# Fitting an antibody to a charged helix on a DUF2635 protein

This site on a DUF2635 domain-containing protein from Enterobacteriaceae mixes two kinds of chemistry. A short helix displays aromatic and small nonpolar side chains among arginines and a glutamate, with more charges on the loops alongside. A binder has to cover the nonpolar surface while compensating any charge it takes out of water. Every structure and binding effect described here is computed, with none measured.

Target sequence: MIKHITPARPDLRVRKQNGDLLAAGGEPLQVNAWWYRREAQGDVIMTEVKKGTASTDSGTQKRTGGEK

Starting antibody Fv: VH: QVQLVQSGAEVKKPGASVKVSCKASGYTFTSYAINWMRQAPGQGLEWMGWILPKYGIATYADKFQGRVTFTLDTSISTAYMELSRLRSDDTAVYYCARDVITRRLSKIDKWGQGTLVTVSS VL: DVVMTQSPLSLPVTLGQPASISCRSSQSLVDDDGNNRLHWYLQKPGQSPQLLIYLGSNRYWGVPDRFSGSGSGTDFTLKISRVEAEDVGVYYCMQNLDDHYTFGQGTKLEIK

This is the structural model for those sequences.
Amino acid sequence: MIKHITPARPDLRVRKQNGDLLAAGGEPLQVNAWWYRREAQGDVIMTEVKKGTASTDSGTQKRTGGEK
Amino acid sequence: QVQLVQSGAEVKKPGASVKVSCKASGYTFTSYAINWMRQAPGQGLEWMGWILPKYGIATYADKFQGRVTFTLDTSISTAYMELSRLRSDDTAVYYCARDVITRRLSKIDKWGQGTLVTVSS
Amino acid sequence: DVVMTQSPLSLPVTLGQPASISCRSSQSLVDDDGNNRLHWYLQKPGQSPQLLIYLGSNRYWGVPDRFSGSGSGTDFTLKISRVEAEDVGVYYCMQNLDDHYTFGQGTKLEIK
Repeated sequence: MIKHITPARPDLRVRKQNGDLLAAGGEPLQVNAWWYRREAQGDVIMTEVKKGTASTDSGTQKRTGGEK
Repeated sequence: QVQLVQSGAEVKKPGASVKVSCKASGYTFTSYAINWMRQAPGQGLEWMGWILPKYGIATYADKFQGRVTFTLDTSISTAYMELSRLRSDDTAVYYCARDVITRRLSKIDKWGQGTLVTVSS
Repeated sequence: DVVMTQSPLSLPVTLGQPASISCRSSQSLVDDDGNNRLHWYLQKPGQSPQLLIYLGSNRYWGVPDRFSGSGSGTDFTLKISRVEAEDVGVYYCMQNLDDHYTFGQGTKLEIK
């Protein structure tokens, strides 16, 4: 079971079980006892990973958005 | 009032199993972890592991991995510890304790009264 | 697992005098938020352990202010400014830096 796992606050540094920092924007990760405990501690938020929200064609289209 | 009330003393033979209960009251059972510790006569405290009642997920100390199982009945706010293949050096008082695991409040703050388990032939 | 080493293991004290108990860990107990994941417990004779100090220096509710915790990293101290008869028992430090907790060996405080 994979969830998107994000630090509970923007300034919180959360470690993965291997010692690496969890990305500030979160990552899709396999849920396990380590992550359940981090959620119970208030360190992370788990959300559903939405399949298909990332386009497989994203590299073939230029971003058209005004970054302004 | 927060209370953890454990089951009564037990006498077991080597090779048997024991299951100790820990009934919680006075707080929201699923909001705190439960730890299990033991203390052999005249010895110090030894951590056995914890369980998260919200998820039913447990972690065990390496020494007990494969012999101990933590379980729950959340409908009666009760945690259980079962230790199998008992030996004489498992004779100890077994404790459950409430664990505030929130990062800034982290502490084991309430303990059960203890359950003496005696393993003798 | 983190090894916790207490000293002394036996501590006879005269009533009204100060007492000091040392706890040393095999690795730093400072988490990523800067908290010292070190706690102190007292087990009075015939009783379950009770929390005294959490996260290095915070007194638990109802603990007298003669108890104080200090230190950081790998070296921690519990101090009792004036020992009273009710302070008799075994003192334990405990770490919970990761998901595997460990206790020190205990320090038995007695009135001499």

Numbering is sequential along each chain rather than by an antibody scheme. HC and LC mark the heavy and light chains, and residues without either belong to the target.

At the start, Arg37 on the helix is surrounded by HC Trp50, HC Asp99, LC Asp99 and LC Tyr101. HC Leu52, HC Tyr55 and HC Ile57 in CDR-H2 cover Tyr36, while HC Arg103 and LC Asp32 reach the loops.

## 1. HC W50Q and HC R103K

With HC W50Q and HC R103K, the candidate performs about like the start in silico. The glutamine gives up the tryptophan's packing on Arg37. The lysine, in CDR-H3, still touches Leu12 but loses the Asp43 salt bridge and the backbone hydrogen bond to Gln41. The pose shifts, and new links from HC Lys54 to Glu39 and HC Thr59 to Arg37 may compensate. Neither mutation is kept.

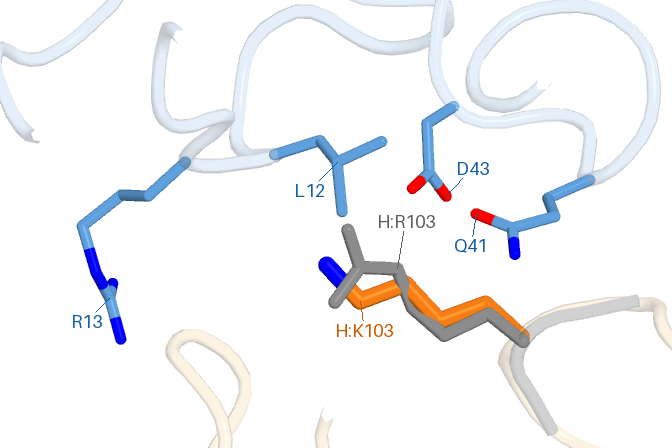
HC R103K, with the old side chain gray, the new one orange, and target Leu12, Arg13, Gln41 and Asp43 blue. These views use one predicted model apiece and draw its polar contacts as dashes; the discussion ignores those that don't recur across predictions.

## 2. HC I57V and HC T102R

Together, HC I57V and HC T102R are expected to enhance affinity, and this candidate becomes the best design so far. Valine covers Ala33 and Tyr36 as isoleucine did. The arginine only grazes Ala40 and Gln41, where threonine grazed Gln41. These contacts do not explain the gain, and neither mutation can be credited alone.

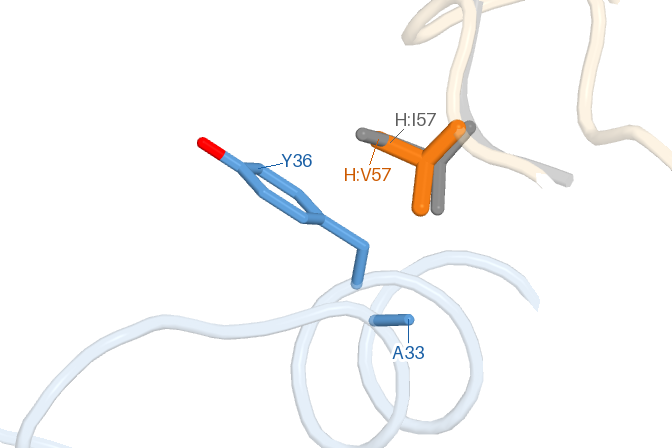
HC I57V beside target Ala33 and Tyr36.

## 3. HC I101H

The HC I101H candidate is expected to be a weaker binder and is set aside. The CDR-H3 isoleucine rests against Arg37 and Ala40, and with histidine no reliable pose emerges. A polar ring plausibly suits alanine and the arginine's hydrocarbon stem less well than an aliphatic side chain does.

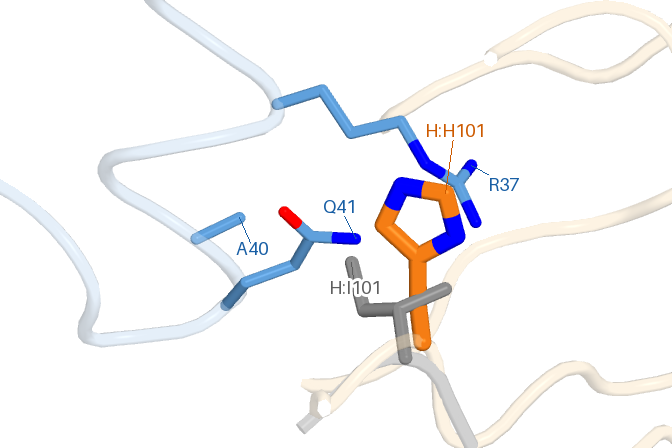
HC I101H laid onto the earlier design's pose, with target Arg37, Ala40 and Gln41.

## 4. HC L52N

HC L52N is expected to reduce affinity sharply and is dropped. Leucine lies against both Tyr36 and Arg37. The mutant cannot be placed with confidence, but a likely cost is putting an amide, which needs hydrogen-bond partners, where a nonpolar side chain was packed.

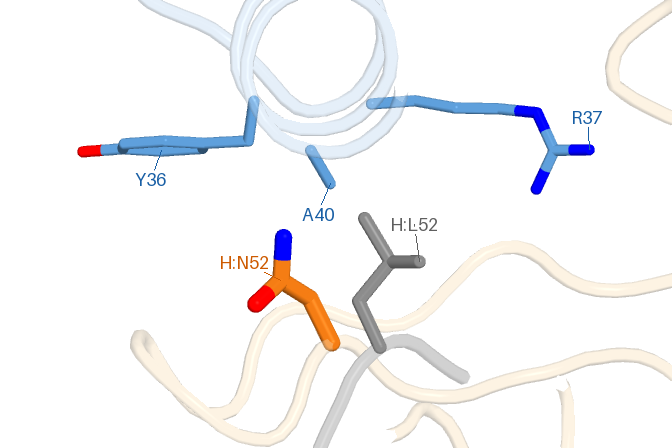
HC L52N near target Tyr36, Arg37 and Ala40.

## 5. LC D32Y

LC D32Y leaves predicted affinity about unchanged and is not adopted. The CDR-L1 aspartate forms salt bridges with Arg13 and Arg15, whereas tyrosine lies against Leu12 and hydrogen-bonds to Asp43. Elsewhere, LC Asp33 gains a bridge to Arg9 and HC Asp99 loses its bridge to Arg37. Gains and losses appear to cancel.

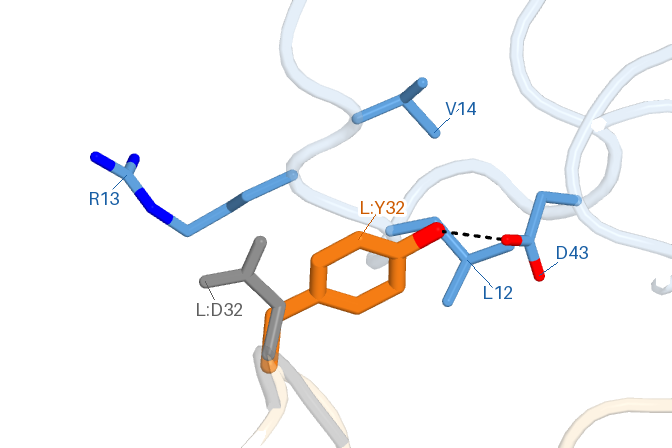
LC D32Y, the old binder laid onto the new pose, with target Leu12, Arg13, Val14 and Asp43.

## 6. HC R103Y

The HC R103Y candidate is expected to bind about as well as the best design so far, which stays in place. Tyrosine keeps the backbone hydrogen bond to Gln41 but loses the Leu12 packing and Asp43 salt bridge. It also removes a positive charge near Arg9, and HC Arg104 takes up contact with Leu12 and Asp43, which may offset those losses.

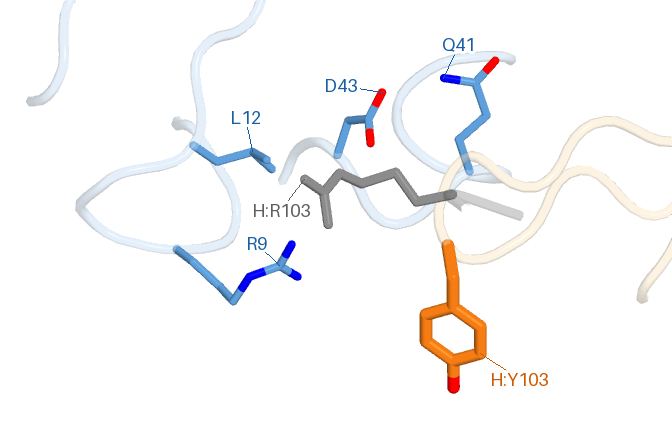
HC R103Y among target Arg9, Leu12, Gln41 and Asp43.

## 7. HC L52F

HC L52F underperforms badly in silico, so leucine stays. Its packing on Tyr36 and Arg37 gives way to a model with no dependable pose. Since phenylalanine is also nonpolar, the result suggests that size and shape matter here too.

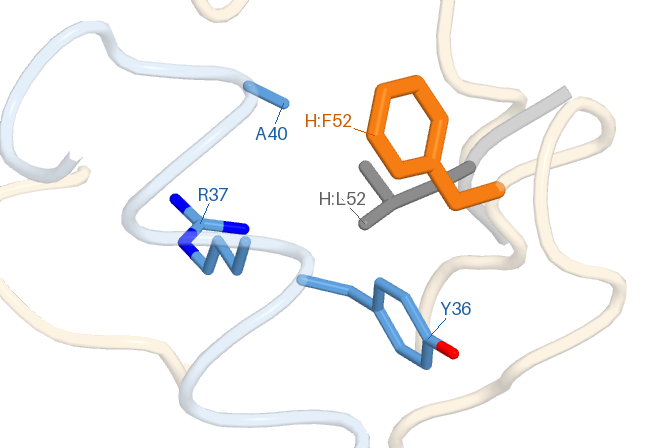
HC L52F beside target Tyr36, Arg37 and Ala40.

## 8. LC Y101F

With LC Y101F, the candidate is expected to be a stronger binder, and the mutation is carried forward. The CDR-L3 tyrosine packs against Arg37 and hydrogen-bonds to it, while phenylalanine only brushes it. Salt bridges from LC Asp32 to Arg13 and LC Asp99 to Arg37 also disappear. Removing the hydroxyl might lower a desolvation cost, but the contacts themselves do not account for the improvement.

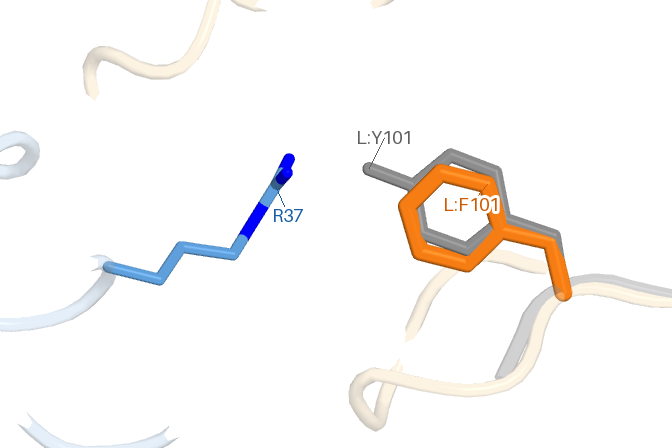
LC Y101F, the old binder laid onto the new pose, with target Arg37.

## 9. HC A33M and HC V57W

Combining HC A33M with HC V57W is expected to reduce affinity greatly, and both are discarded. The CDR-H1 methionine hardly touches Arg37, like the alanine before it. Tryptophan adds target Asn32 to valine's contacts with target Ala33 and Tyr36. However, target Arg37 loses its HC Leu52 packing and HC Asp99 salt bridge, and now sits near the like charge of LC Arg37. Added bulk at either position may be disturbing its surroundings.

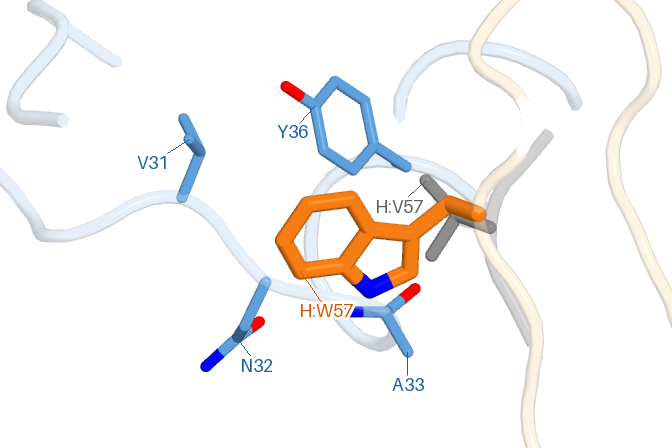
HC V57W with target Val31, Asn32, Ala33 and Tyr36.

## 10. HC I101L

HC I101L outperforms the best design so far in silico and is kept. Leucine retains isoleucine's contacts with Arg37 and Ala40 and also reaches Gln41. Arg13 gains a hydrogen bond from HC Arg103 to its backbone and recovers its salt bridge with LC Asp32. Moving the branch one carbon outward seems to fit the same nonpolar volume more closely to the helix.

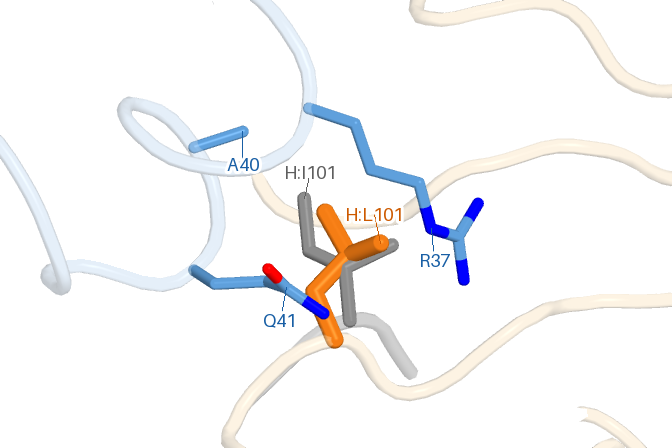
HC I101L against target Arg37, Ala40 and Gln41.

## 11. LC F101R

The LC F101R candidate is expected to be a much weaker binder and goes no further. Phenylalanine lightly touches Arg37, whereas arginine finds no lasting target contact. The pose shifts, and the bridge from HC Asp99 to Arg37 is lost. A second positive charge may repel the target's arginine or compete for its acidic partner.

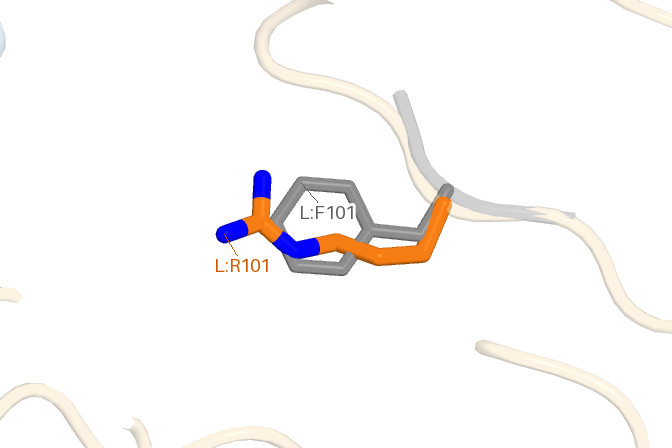
LC F101R, the old binder laid onto the new pose, with no target residue close enough to draw.

## 12. HC Y55N and LC D99Y

HC Y55N paired with LC D99Y underperforms by a wide margin in silico, and neither is retained. HC Tyr55 covers Tyr36 and Ala40 and hydrogen-bonds to Glu39, but the shorter asparagine scarcely reaches the helix. The new LC tyrosine keeps contact with Trp34 and adds Ala33, at the price of the Arg38 salt bridge. The pose also shifts, and either mutation could be responsible.

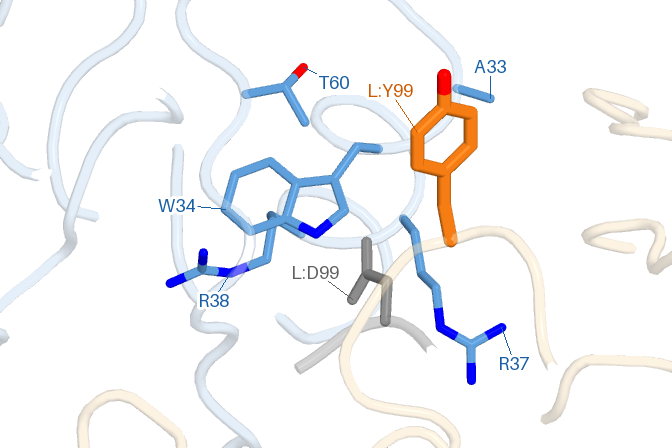
LC D99Y near target Ala33, Trp34, Arg37 and Arg38.

## 13. HC W50M and HC A58N

HC W50M and HC A58N together are expected to reduce affinity severely and are left behind. The tryptophan packs against Arg37 and the alanine skims target Ala33, but the mutant's pose is too uncertain to read. Losing the ring may contribute, although candidate 1 lost it in another background without a net penalty, so the cause remains open.

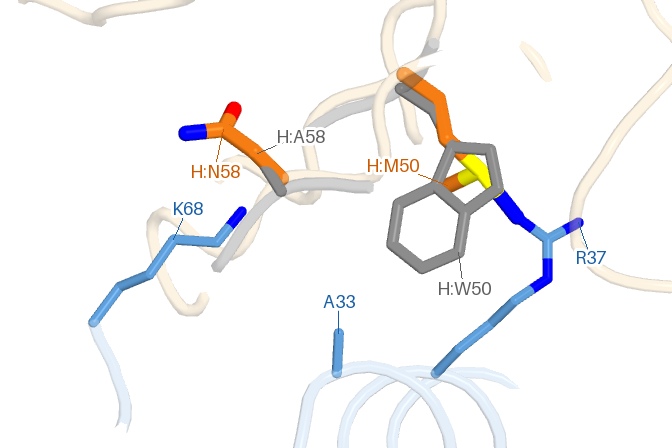
HC W50M and HC A58N with target Ala33, Arg37 and Lys68.

## 14. HC L52V

With HC L52V, the candidate is expected to be a far weaker binder, so leucine remains. Valine loses the packing on Tyr36 and Arg37 and merely grazes Ala40, and a regained bridge from LC Asp99 to Arg37 does not make up the difference. Taken with asparagine and phenylalanine, this suggests a need for leucine's combination of reach, shape and nonpolar character.

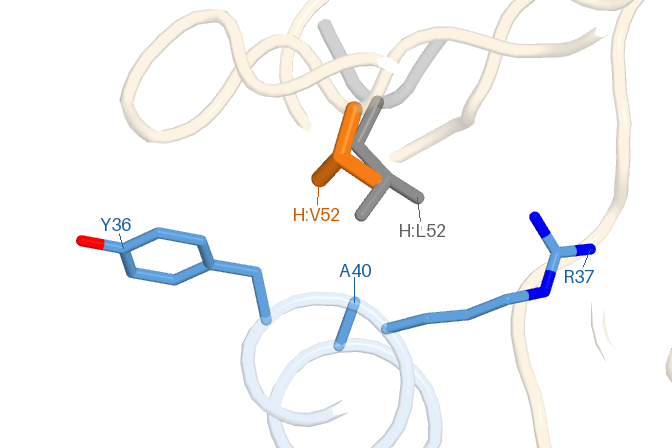
HC L52V near target Tyr36, Arg37 and Ala40.

## 15. HC D99E and LC H100F

HC D99E with LC H100F is expected to have little effect on affinity, and the pair is not adopted. Glutamate preserves the salt bridge to Arg37, and LC Asp99 gains one too. Neither side chain at LC position 100 makes steady contact with the target. The charge at HC position 99 seems to matter more than the exact length.

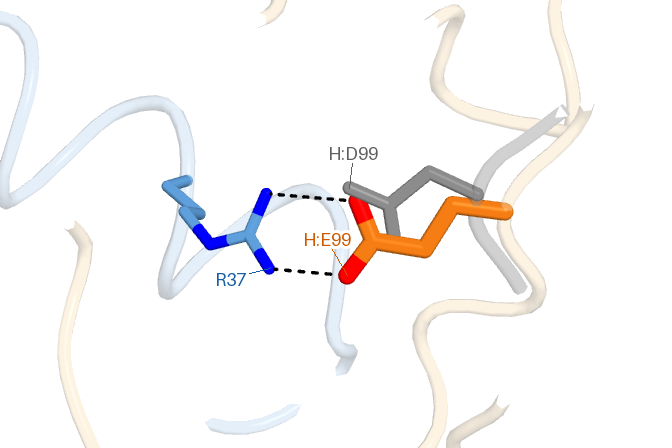
HC D99E beside target Arg37.

## The best design and what the target asks for

The best design overall is candidate 10, carrying HC I57V, HC I101L, HC T102R and LC Y101F. It is expected to be a much stronger binder than the start, and its interface is modelled with moderate confidence.

Final sequence: VH: QVQLVQSGAEVKKPGASVKVSCKASGYTFTSYAINWMRQAPGQGLEWMGWILPKYGVATYADKFQGRVTFTLDTSISTAYMELSRLRSDDTAVYYCARDVLRRRLSKIDKWGQGTLVTVSS VL: DVVMTQSPLSLPVTLGQPASISCRSSQSLVDDDGNNRLHWYLQKPGQSPQLLIYLGSNRYWGVPDRFSGSGSGTDFTLKISRVEAEDVGVYYCMQNLDDHFTFGQGTKLEIK

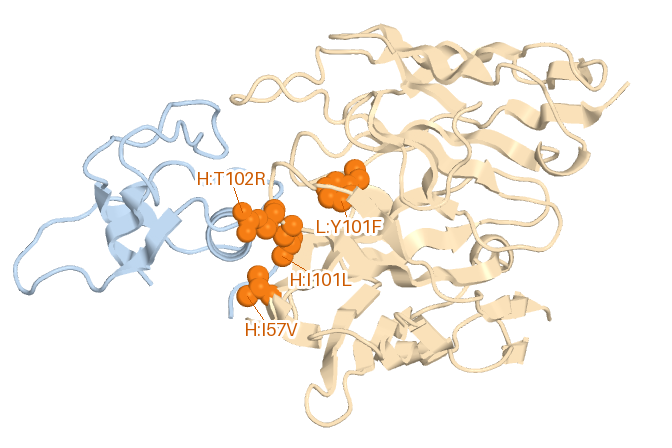
The final complex, with the target pale blue, the binder pale orange and the side chains that differ from the start as orange spheres.

The predictions favor close nonpolar packing along the helix. Leucine at HC 52, against Tyr36 and Arg37, is the clearest preference, and leucine at HC 101 extends the cover to Ala40 and Gln41. HC Trp50, HC Tyr55 and HC Val57 complete this surface, though those positions were tested only in paired mutations.

Around it, the favored design meets arginines with acids: aspartate or glutamate at HC 99 for Arg37, LC Asp99 for Arg38, and LC Asp32 for Arg13 and Arg15. Phenylalanine is the preferred neighbor of Arg37 at LC 101. The loop contacts are more forgiving, with LC 32 and HC 103 each accepting tyrosine.

The predictions argue against polar replacements at HC 52 or HC 101, a shorter or bulkier side chain at HC 52, enlarging HC 33 and HC 57 together, and added positive charge beside target Arg37.